The antibody Fv covered a largely helical surface on a putative bacterial nucleotidyltransferase, where small alanines and an exposed tryptophan lay among charged side chains and neighbouring loops.

Target sequence: MTETQDTIGSILEDIVKAIVAASDPDRIILFGSAARGDTGSDSDVDLLVVEKESSFQGGSRWSESSRIRKALWRFPVPIDVLLFTPEEIEKWKDSTNHVIARSMREGRVLYDRP

Starting Fv: VH: QVQLQQSGAELAKPGASVNLSCKASGYTFTKHFMHWVKQRPGQGLEWIGYIALRNGFTSYNQQFKDKATLTADKSSSTAYMQLSRLTYEDSSVYYCARGPDSDDEPFGYLDVWGTGTTVTVSS VL: DVLMTQIPLSLPVSLGDQASISCRSSQNLLLSNGKTNLEWYLQKPGQSPKLLIYKVSNRYSGVPDRFSGSGSGTDFTLKISRVEAEDLGVYYCFQSDLLTGTFGSGTKLEIK

Folding the sequences together gives this model.
Amino acid sequence: MTETQDTIGSILEDIVKAIVAASDPDRIILFGSAARGDTGSDSDVDLLVVEKESSFQGGSRWSESSRIRKALWRFPVPIDVLLFTPEEIEKWKDSTNHVIARSMREGRVLYDRP
Amino acid sequence: QVQLQQSGAELAKPGASVNLSCKASGYTFTKHFMHWVKQRPGQGLEWIGYIALRNGFTSYNQQFKDKATLTADKSSSTAYMQLSRLTYEDSSVYYCARGPDSDDEPFGYLDVWGTGTTVTVSS
Amino acid sequence: DVLMTQIPLSLPVSLGDQASISCRSSQNLLLSNGKTNLEWYLQKPGQSPKLLIYKVSNRYSGVPDRFSGSGSGTDFTLKISRVEAEDLGVYYCFQSDLLTGTFGSGTKLEIK
């Protein structure tokens, strides 16, 4: 990496590609400080990944979350991933304080399944 | 036994397209990545790209993104590579190679290779 | 993109010699988990490549213990403690992540 002009947007595109390669998501949403545009080269990247339970390799959320996190080890920034099913999104999307509801209101969609 | 059976030699003219196939057997096709590698006569290996067989996601070496198109057919356990707008520079042996399915293994880890398909571009 | 440079391009040896092959990357290959996806492959004449070493130093199943890998960051080495005739061919280093992969230029191990 010799370019000094890489942007958070370029890094996010690669992050999305890595998650899609390692899993089978329906949607990826950026939330938290990066979604609000808060500055800082060391800003955390907070991601909500929506994936059907039938798609989980090994049949467990823990195993699927581990695969996703391992795919992100190449990136030099802190990345937090929350994995939810579509059913969980429907259950909590209208809640006042749940992270799902906040992400749906304030987040930025980075990926939608075509 | 785990095997990758590649299609036979191709002879094509400049400007044409060819489709190469790689049929997998002996393992769960959709749990792995399939990589493609080019080797010109007497020269080294060039990584072309992979297809994630779980969901069809592809990633390419930038030098090949306008040359190669990777697809797969899950029902026949077959991966494909189309090479378009052929030139003499595309004359090579092309390999398919399987990546791992383990959560603990690195990506890459090309442990099973096909025998290669020779493509010859000639007038 | 990551460039991988191998030295030497050709390595003539006598059987029983030790051989050492160097691979250098244009970028640090250390991942945030402290690991490095650096591999070595051997292609014997007329054959497909075969995996020898993965994650810098781990021998793939069936690979003799005369093969050893080492290195970190940008500099990696493959050593063969006692070269046998079956070891002749071209050796490639390979770096990868989920987005890209790069082979080194290759080192031909051949008899003097």

All structures and effects on binding came from computation, with none measured by experiment. Residues were numbered sequentially along each chain, without an antibody numbering scheme.

The first mutant took heavy-chain Lys31 to Tyr, with no predicted effect on binding. Both side chains only grazed target Gln57 from CDR-H1. Heavy-chain Asp101 gained a salt bridge to target Arg67, but the starting design remained the current lead.

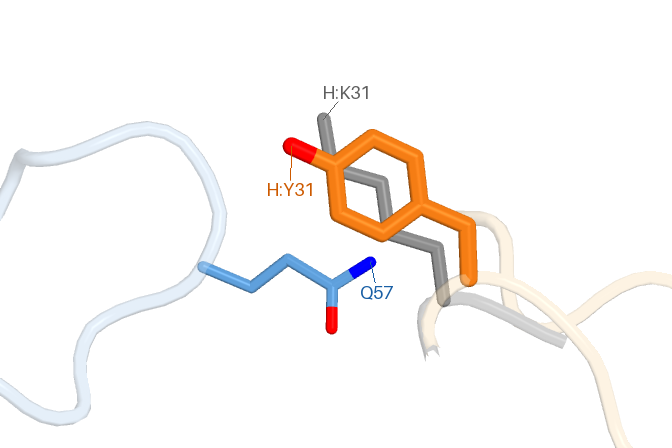
Heavy-chain Lys31 to Tyr near target Gln57, with the old side chain gray, the new one orange and target residues blue. In every panel, a dashed line is a polar contact in that particular model; a bond that most other predictions lack is treated as absent in the text.

Heavy-chain Lys31 to Thr with light-chain Leu99 to Tyr appeared highly detrimental to predicted binding. The leucine had rested on target Asp14 and Lys17 from CDR-L3, where a ring may have been too bulky. The mutant could not be placed reliably, and neither change could be singled out.

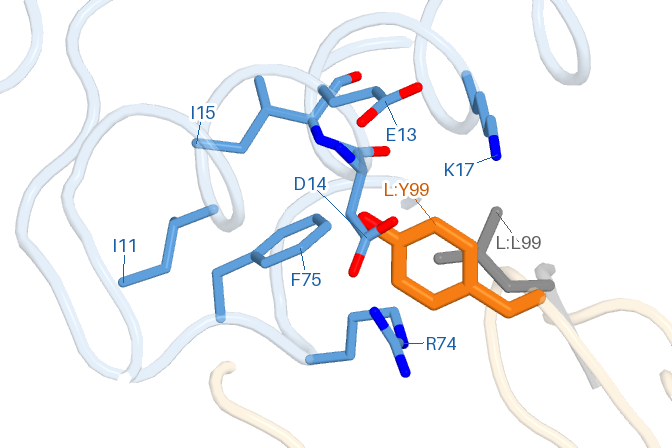
Light-chain Leu99 to Tyr, overlaid on the earlier pose, near target Asp14, Lys17 and Arg74.

Heavy-chain Asp101 to Tyr gave much lower predicted affinity than the current lead. This CDR-H3 aspartate had held no steady target contact, and the mutant had no trustworthy pose. The contacts offered no explanation, though a large ring might have disturbed the loop.

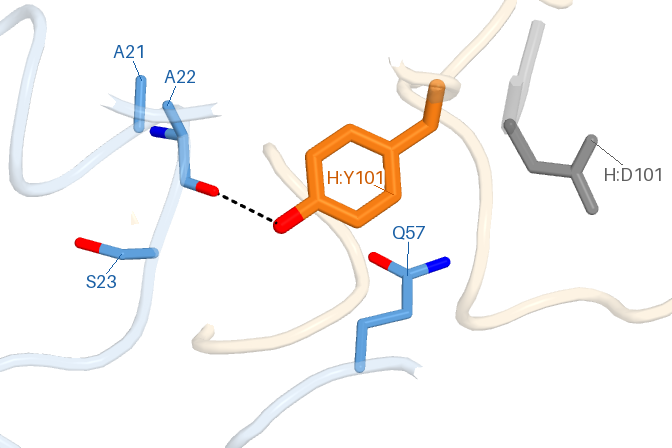
Heavy-chain Asp101 to Tyr near target Ala21, Ala22, Ser23 and Gln57.

For light-chain Gln27 to Leu, Ser32 to Asp and Leu99 to Tyr together, predicted affinity fell steeply, and no dependable pose emerged. Light-chain Gln27 had lacked a steady contact, but Ser32 had packed against target Trp73 and hydrogen-bonded to its backbone. A charge there may have been unwelcome, although the tyrosine was again a suspect.

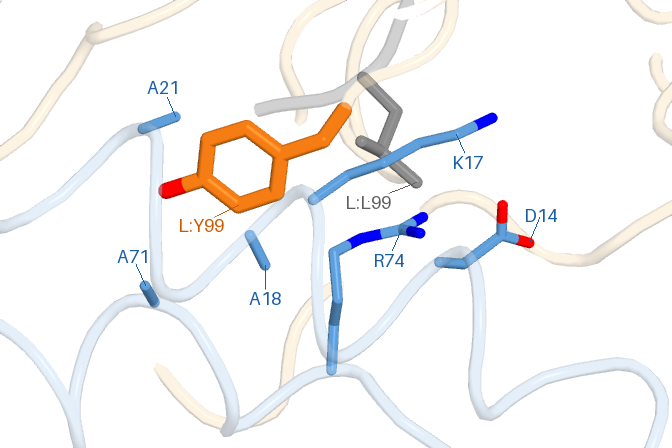
Light-chain Leu99 to Tyr near target Asp14, Lys17, Ala18 and Arg74.

Versus the current lead, heavy-chain Asn55 to Asp was predicted to bind far worse. The CDR-H2 asparagine had hydrogen-bonded to the backbone of target Val20 and Ser23. The mutant's placement was uncertain, but aspartate lacks the amide hydrogen donor and probably could not serve the same backbone groups.

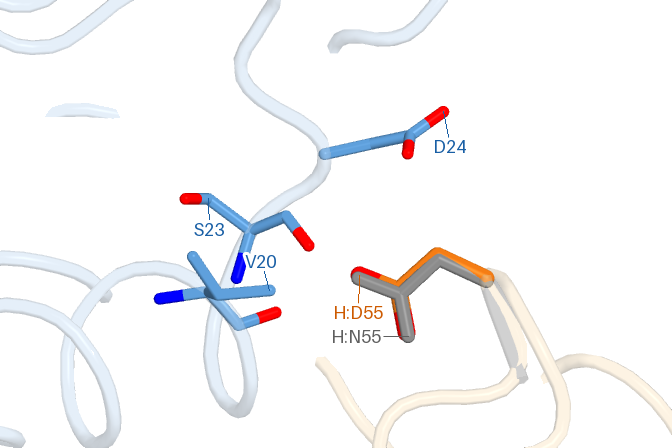
Heavy-chain Asn55 to Asp, overlaid on the earlier pose, near target Val20, Ser23 and Asp24.

Heavy-chain Arg54 to Ser with Phe57 to Ile came next, and the prediction was sharply reduced binding, with no reliable pose. The arginine had formed salt bridges to target Glu51 and Glu64 and hydrogen bonds to Ala22, Ser55 and Gln57. The phenylalanine had covered target Lys17, Val20 and Ala21. Either smaller replacement could have weakened this CDR-H2 anchor.

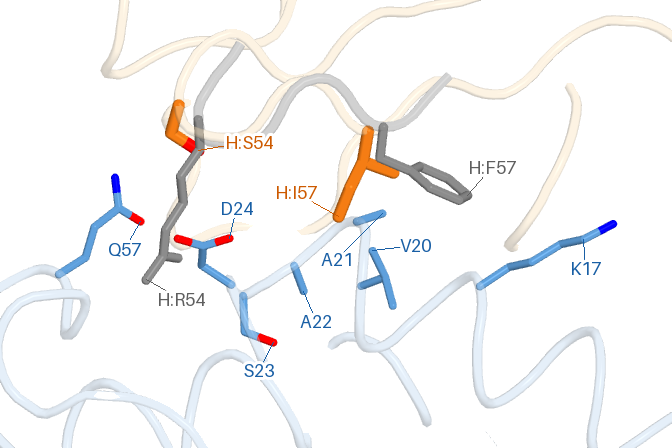
Heavy-chain Arg54 to Ser and Phe57 to Ile, overlaid on the earlier pose, near target Lys17, Val20, Ala21, Ala22 and Gln57.

Light-chain Asn37 to Ser appeared beneficial to predicted binding, and the mutant became the current lead. Neither CDR-L1 residue held a steady target contact, so the effect was presumably indirect. Heavy-chain Asp103 gained packing on target Lys70. Heavy-chain Arg54 lost its salt bridge to target Glu51 and moved its backbone hydrogen bonds from target Ala22 and Ser55 to Ala21 and Ser23.

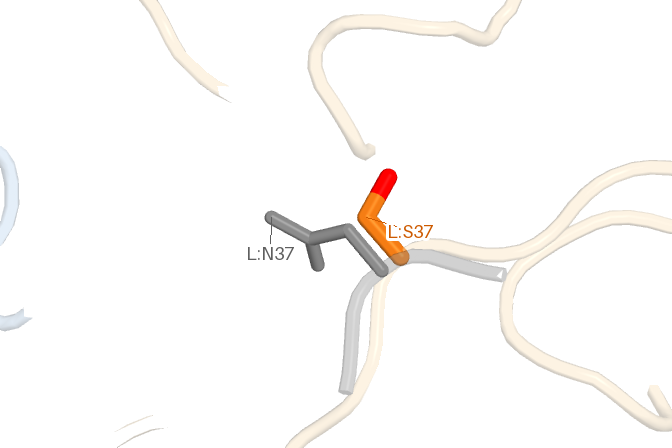
Light-chain Asn37 to Ser, with no target residue close enough to draw.

Heavy-chain Tyr50 to Ile, Asp101 to Gly and Ser102 to Met together gave higher predicted affinity, and all were carried forward. The methionine packed on target Arg67, which serine had only brushed. The isoleucine gave up a faint contact with target Ala21, and the glycine gave up the salt bridge to Arg67 that aspartate made in the previous lead. The pose shifted, bringing heavy-chain Phe33 and Ala52 against target Ala21. Better nonpolar packing was a plausible cause, but no single change could be credited.

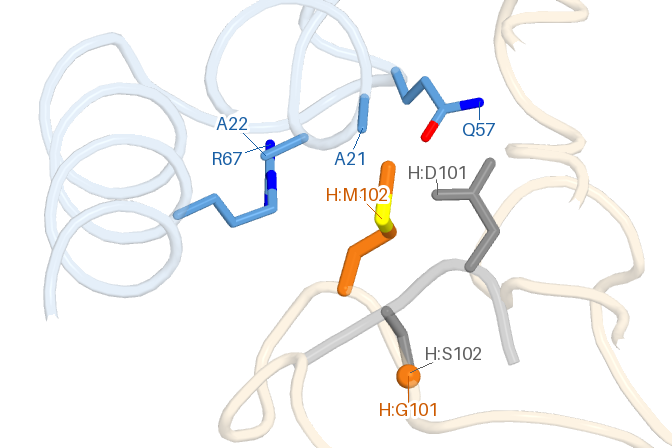
Heavy-chain Ser102 to Met and Asp101 to Gly near target Ala21, Ala22, Gln57 and Arg67.

When heavy-chain Lys31 to Tyr was repeated in this background, predicted affinity rose, and the change was kept. The ring only skimmed target Gln57 and Arg67. Elsewhere, heavy-chain Met102 gained packing on target Gly58 and a backbone hydrogen bond to Arg67, and heavy-chain Phe107 met target Ala71, while heavy-chain Asp103 lost its salt bridge to Arg67. The once neutral tyrosine seemed to depend on the intervening changes, perhaps by helping to seat the altered CDR-H3.

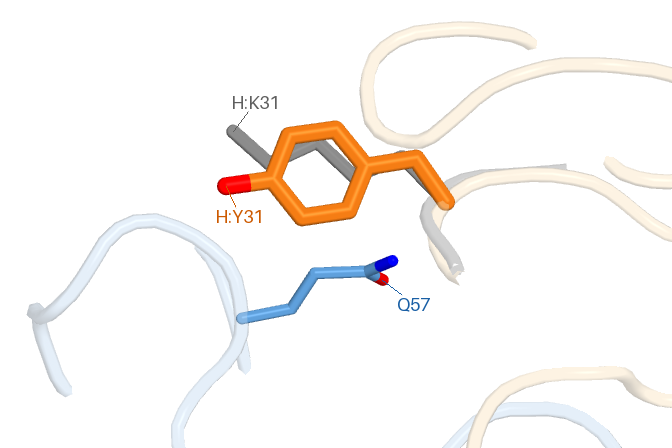
Heavy-chain Lys31 to Tyr beside target Gln57.

Versus the current lead, heavy-chain Asp104 to Tyr was predicted to bind worse. Both residues made only glancing contact with target Lys70. Losing a negative charge near that lysine might have mattered in this background, but the contacts did not show why.

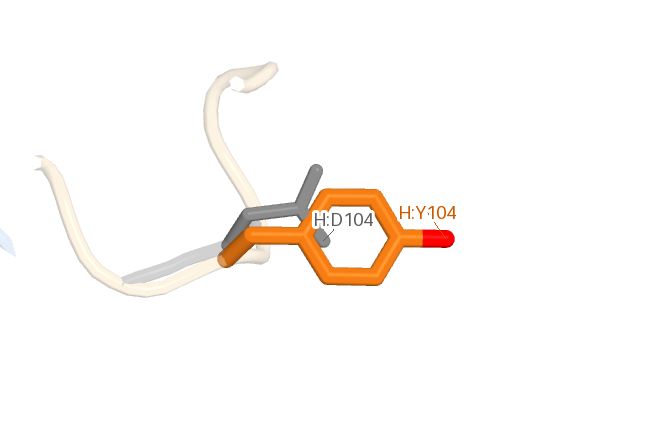
Heavy-chain Asp104 to Tyr, with no target residue near enough to draw.

Heavy-chain Gly101 to Asp came next, with binding predicted to stay about the same. The glycine had grazed target Arg67, while the aspartate held no steady contact. Heavy-chain Asp103 regained its salt bridge to target Arg67, but heavy-chain Met102 lost its hydrogen bond there and its packing on target Gln57 and Gly58. These effects may have cancelled, and the glycine stayed.

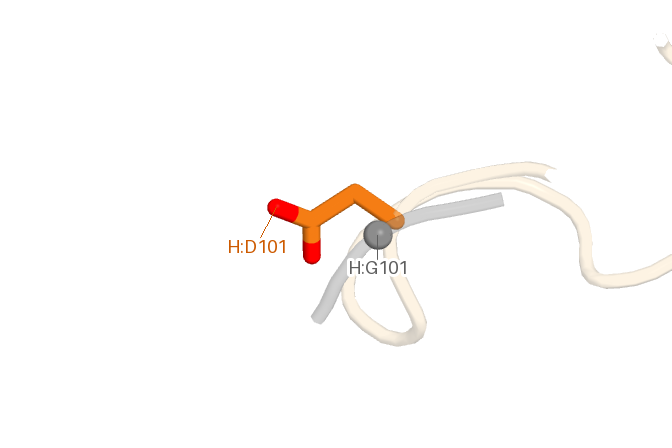
Heavy-chain Gly101 to Asp, with no target residue within drawing range.

Light-chain Thr36 to Asn appeared inconsequential for predicted binding and was not kept. Neither small polar residue engaged the target steadily from this CDR-L1 position.

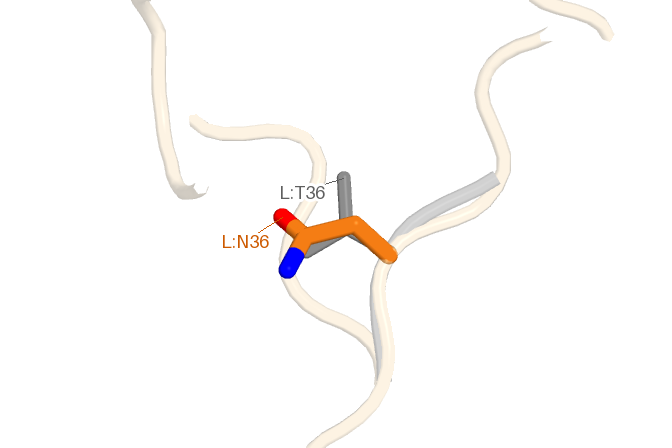
Light-chain Thr36 to Asn, with no target residue close enough to show.

Light-chain Asn33 to Asp gave lower predicted affinity than the current lead. Both residues packed on target Trp73, so the cost probably came from the charge. A carboxylate is harder to strip of water than an amide, and an indole ring offers little compensation.

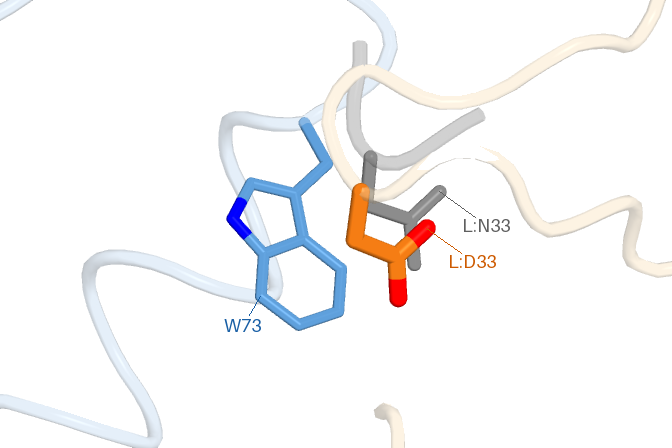
Light-chain Asn33 to Asp beside target Trp73.

For heavy-chain Gly101 to Asp combined with Asp104 to Tyr, predicted affinity rose, and the mutant became the current lead. Separately, these changes had been neutral and harmful, respectively. The aspartate merely brushed target Gln57, and the tyrosine target Lys70. Heavy-chain Met102, however, left target Gln57 and Gly58 to pack on Ala22 and Lys70, adding a backbone hydrogen bond to the latter. The pair preserved the loop's net charge and seemed to reseat the methionine.

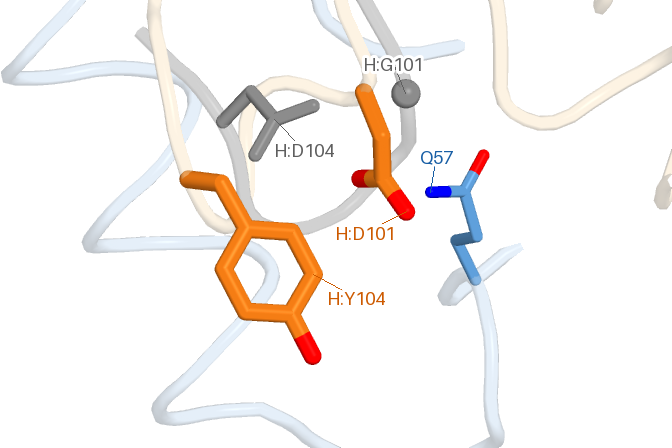
Heavy-chain Asp104 to Tyr and Gly101 to Asp, with target Gln57.

Versus the current lead, heavy-chain Tyr31 to Glu was predicted to bind far worse. The tyrosine had by now packed on target Gln57, which glutamate scarcely reached. Heavy-chain Met102 also lost its hold on target Ala22 and Lys70, again suggesting that the ring supported CDR-H3 in this background.

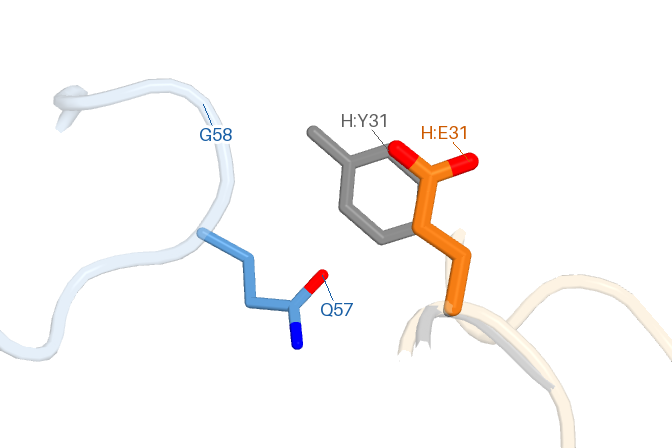
Heavy-chain Tyr31 to Glu near target Gln57 and Gly58.

Heavy-chain Phe57 to Lys came next, and the prediction was greatly reduced binding, without a credible pose. The ring had lain across target Lys17, Val20 and Ala21. Lysine probably covered that largely nonpolar patch poorly while bringing a like charge toward target Lys17.

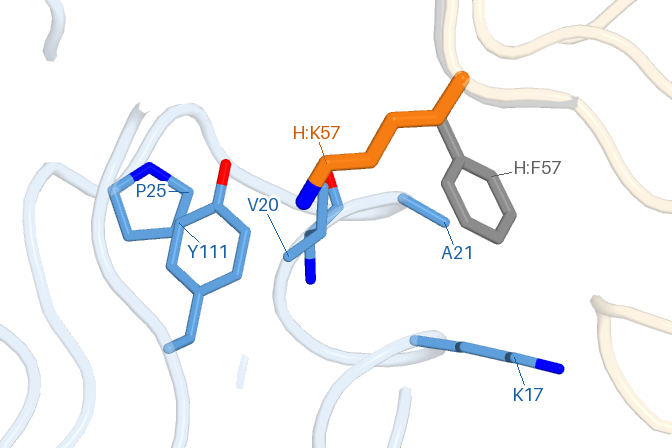
Heavy-chain Phe57 to Lys, overlaid on the earlier pose, near target Lys17, Val20 and Ala21.

Light-chain Leu99 to Met appeared strongly detrimental to predicted binding. Methionine kept the packing on target Asp14 and Lys17 and also reached Ala18 and Arg74, so lost contacts did not explain the result. The compact, branched leucine may simply have fitted better.

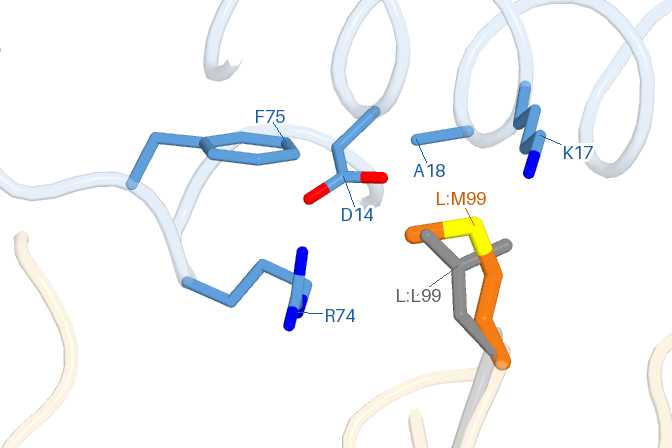
Light-chain Leu99 to Met near target Asp14, Lys17, Ala18 and Arg74.

The best design carried heavy-chain Tyr31, Ile50, Met102 and Tyr104 and light-chain Ser37, with heavy-chain Asp101 restored. It was predicted to bind far better than the start, with a confidently modelled interface.

Final Fv: VH: QVQLQQSGAELAKPGASVNLSCKASGYTFTYHFMHWVKQRPGQGLEWIGIIALRNGFTSYNQQFKDKATLTADKSSSTAYMQLSRLTYEDSSVYYCARGPDMDYEPFGYLDVWGTGTTVTVSS VL: DVLMTQIPLSLPVSLGDQASISCRSSQNLLLSNGKTSLEWYLQKPGQSPKLLIYKVSNRYSGVPDRFSGSGSGTDFTLKISRVEAEDLGVYYCFQSDLLTGTFGSGTKLEIK

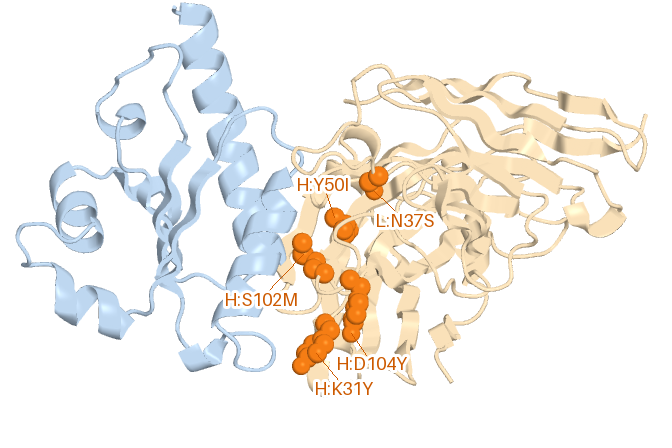
The final complex, with the target pale blue, the binder pale orange and side chains differing from the start as orange spheres.

Overall, the predictions favored nonpolar cover over target Lys17, Val20 and Ala21, with an aromatic at heavy-chain 57, helped by heavy-chain Phe33 and light-chain Leu98. They favored an amide at heavy-chain 55 for the target backbone, and retained heavy-chain Arg54 for target Glu51 and Glu64. Heavy-chain Met102 filled the space among target Ala22, Arg67, Lys70 and Ala71, apparently supported by heavy-chain Tyr31 and the Asp101 and Tyr104 pair. Target Trp73 suited neutral partners at light-chain 31 to 33, while target Arg67 and Arg74 paired with heavy-chain Asp103 and light-chain Asp97.

The predictions disfavored acids at heavy-chain 31 and 55 or light-chain 33, lysine at heavy-chain 57, tyrosine at heavy-chain 101, and either replacement tried for light-chain Leu99. Changes in and around CDR-H3 were best judged in combination, since their predicted value depended on the rest of the design.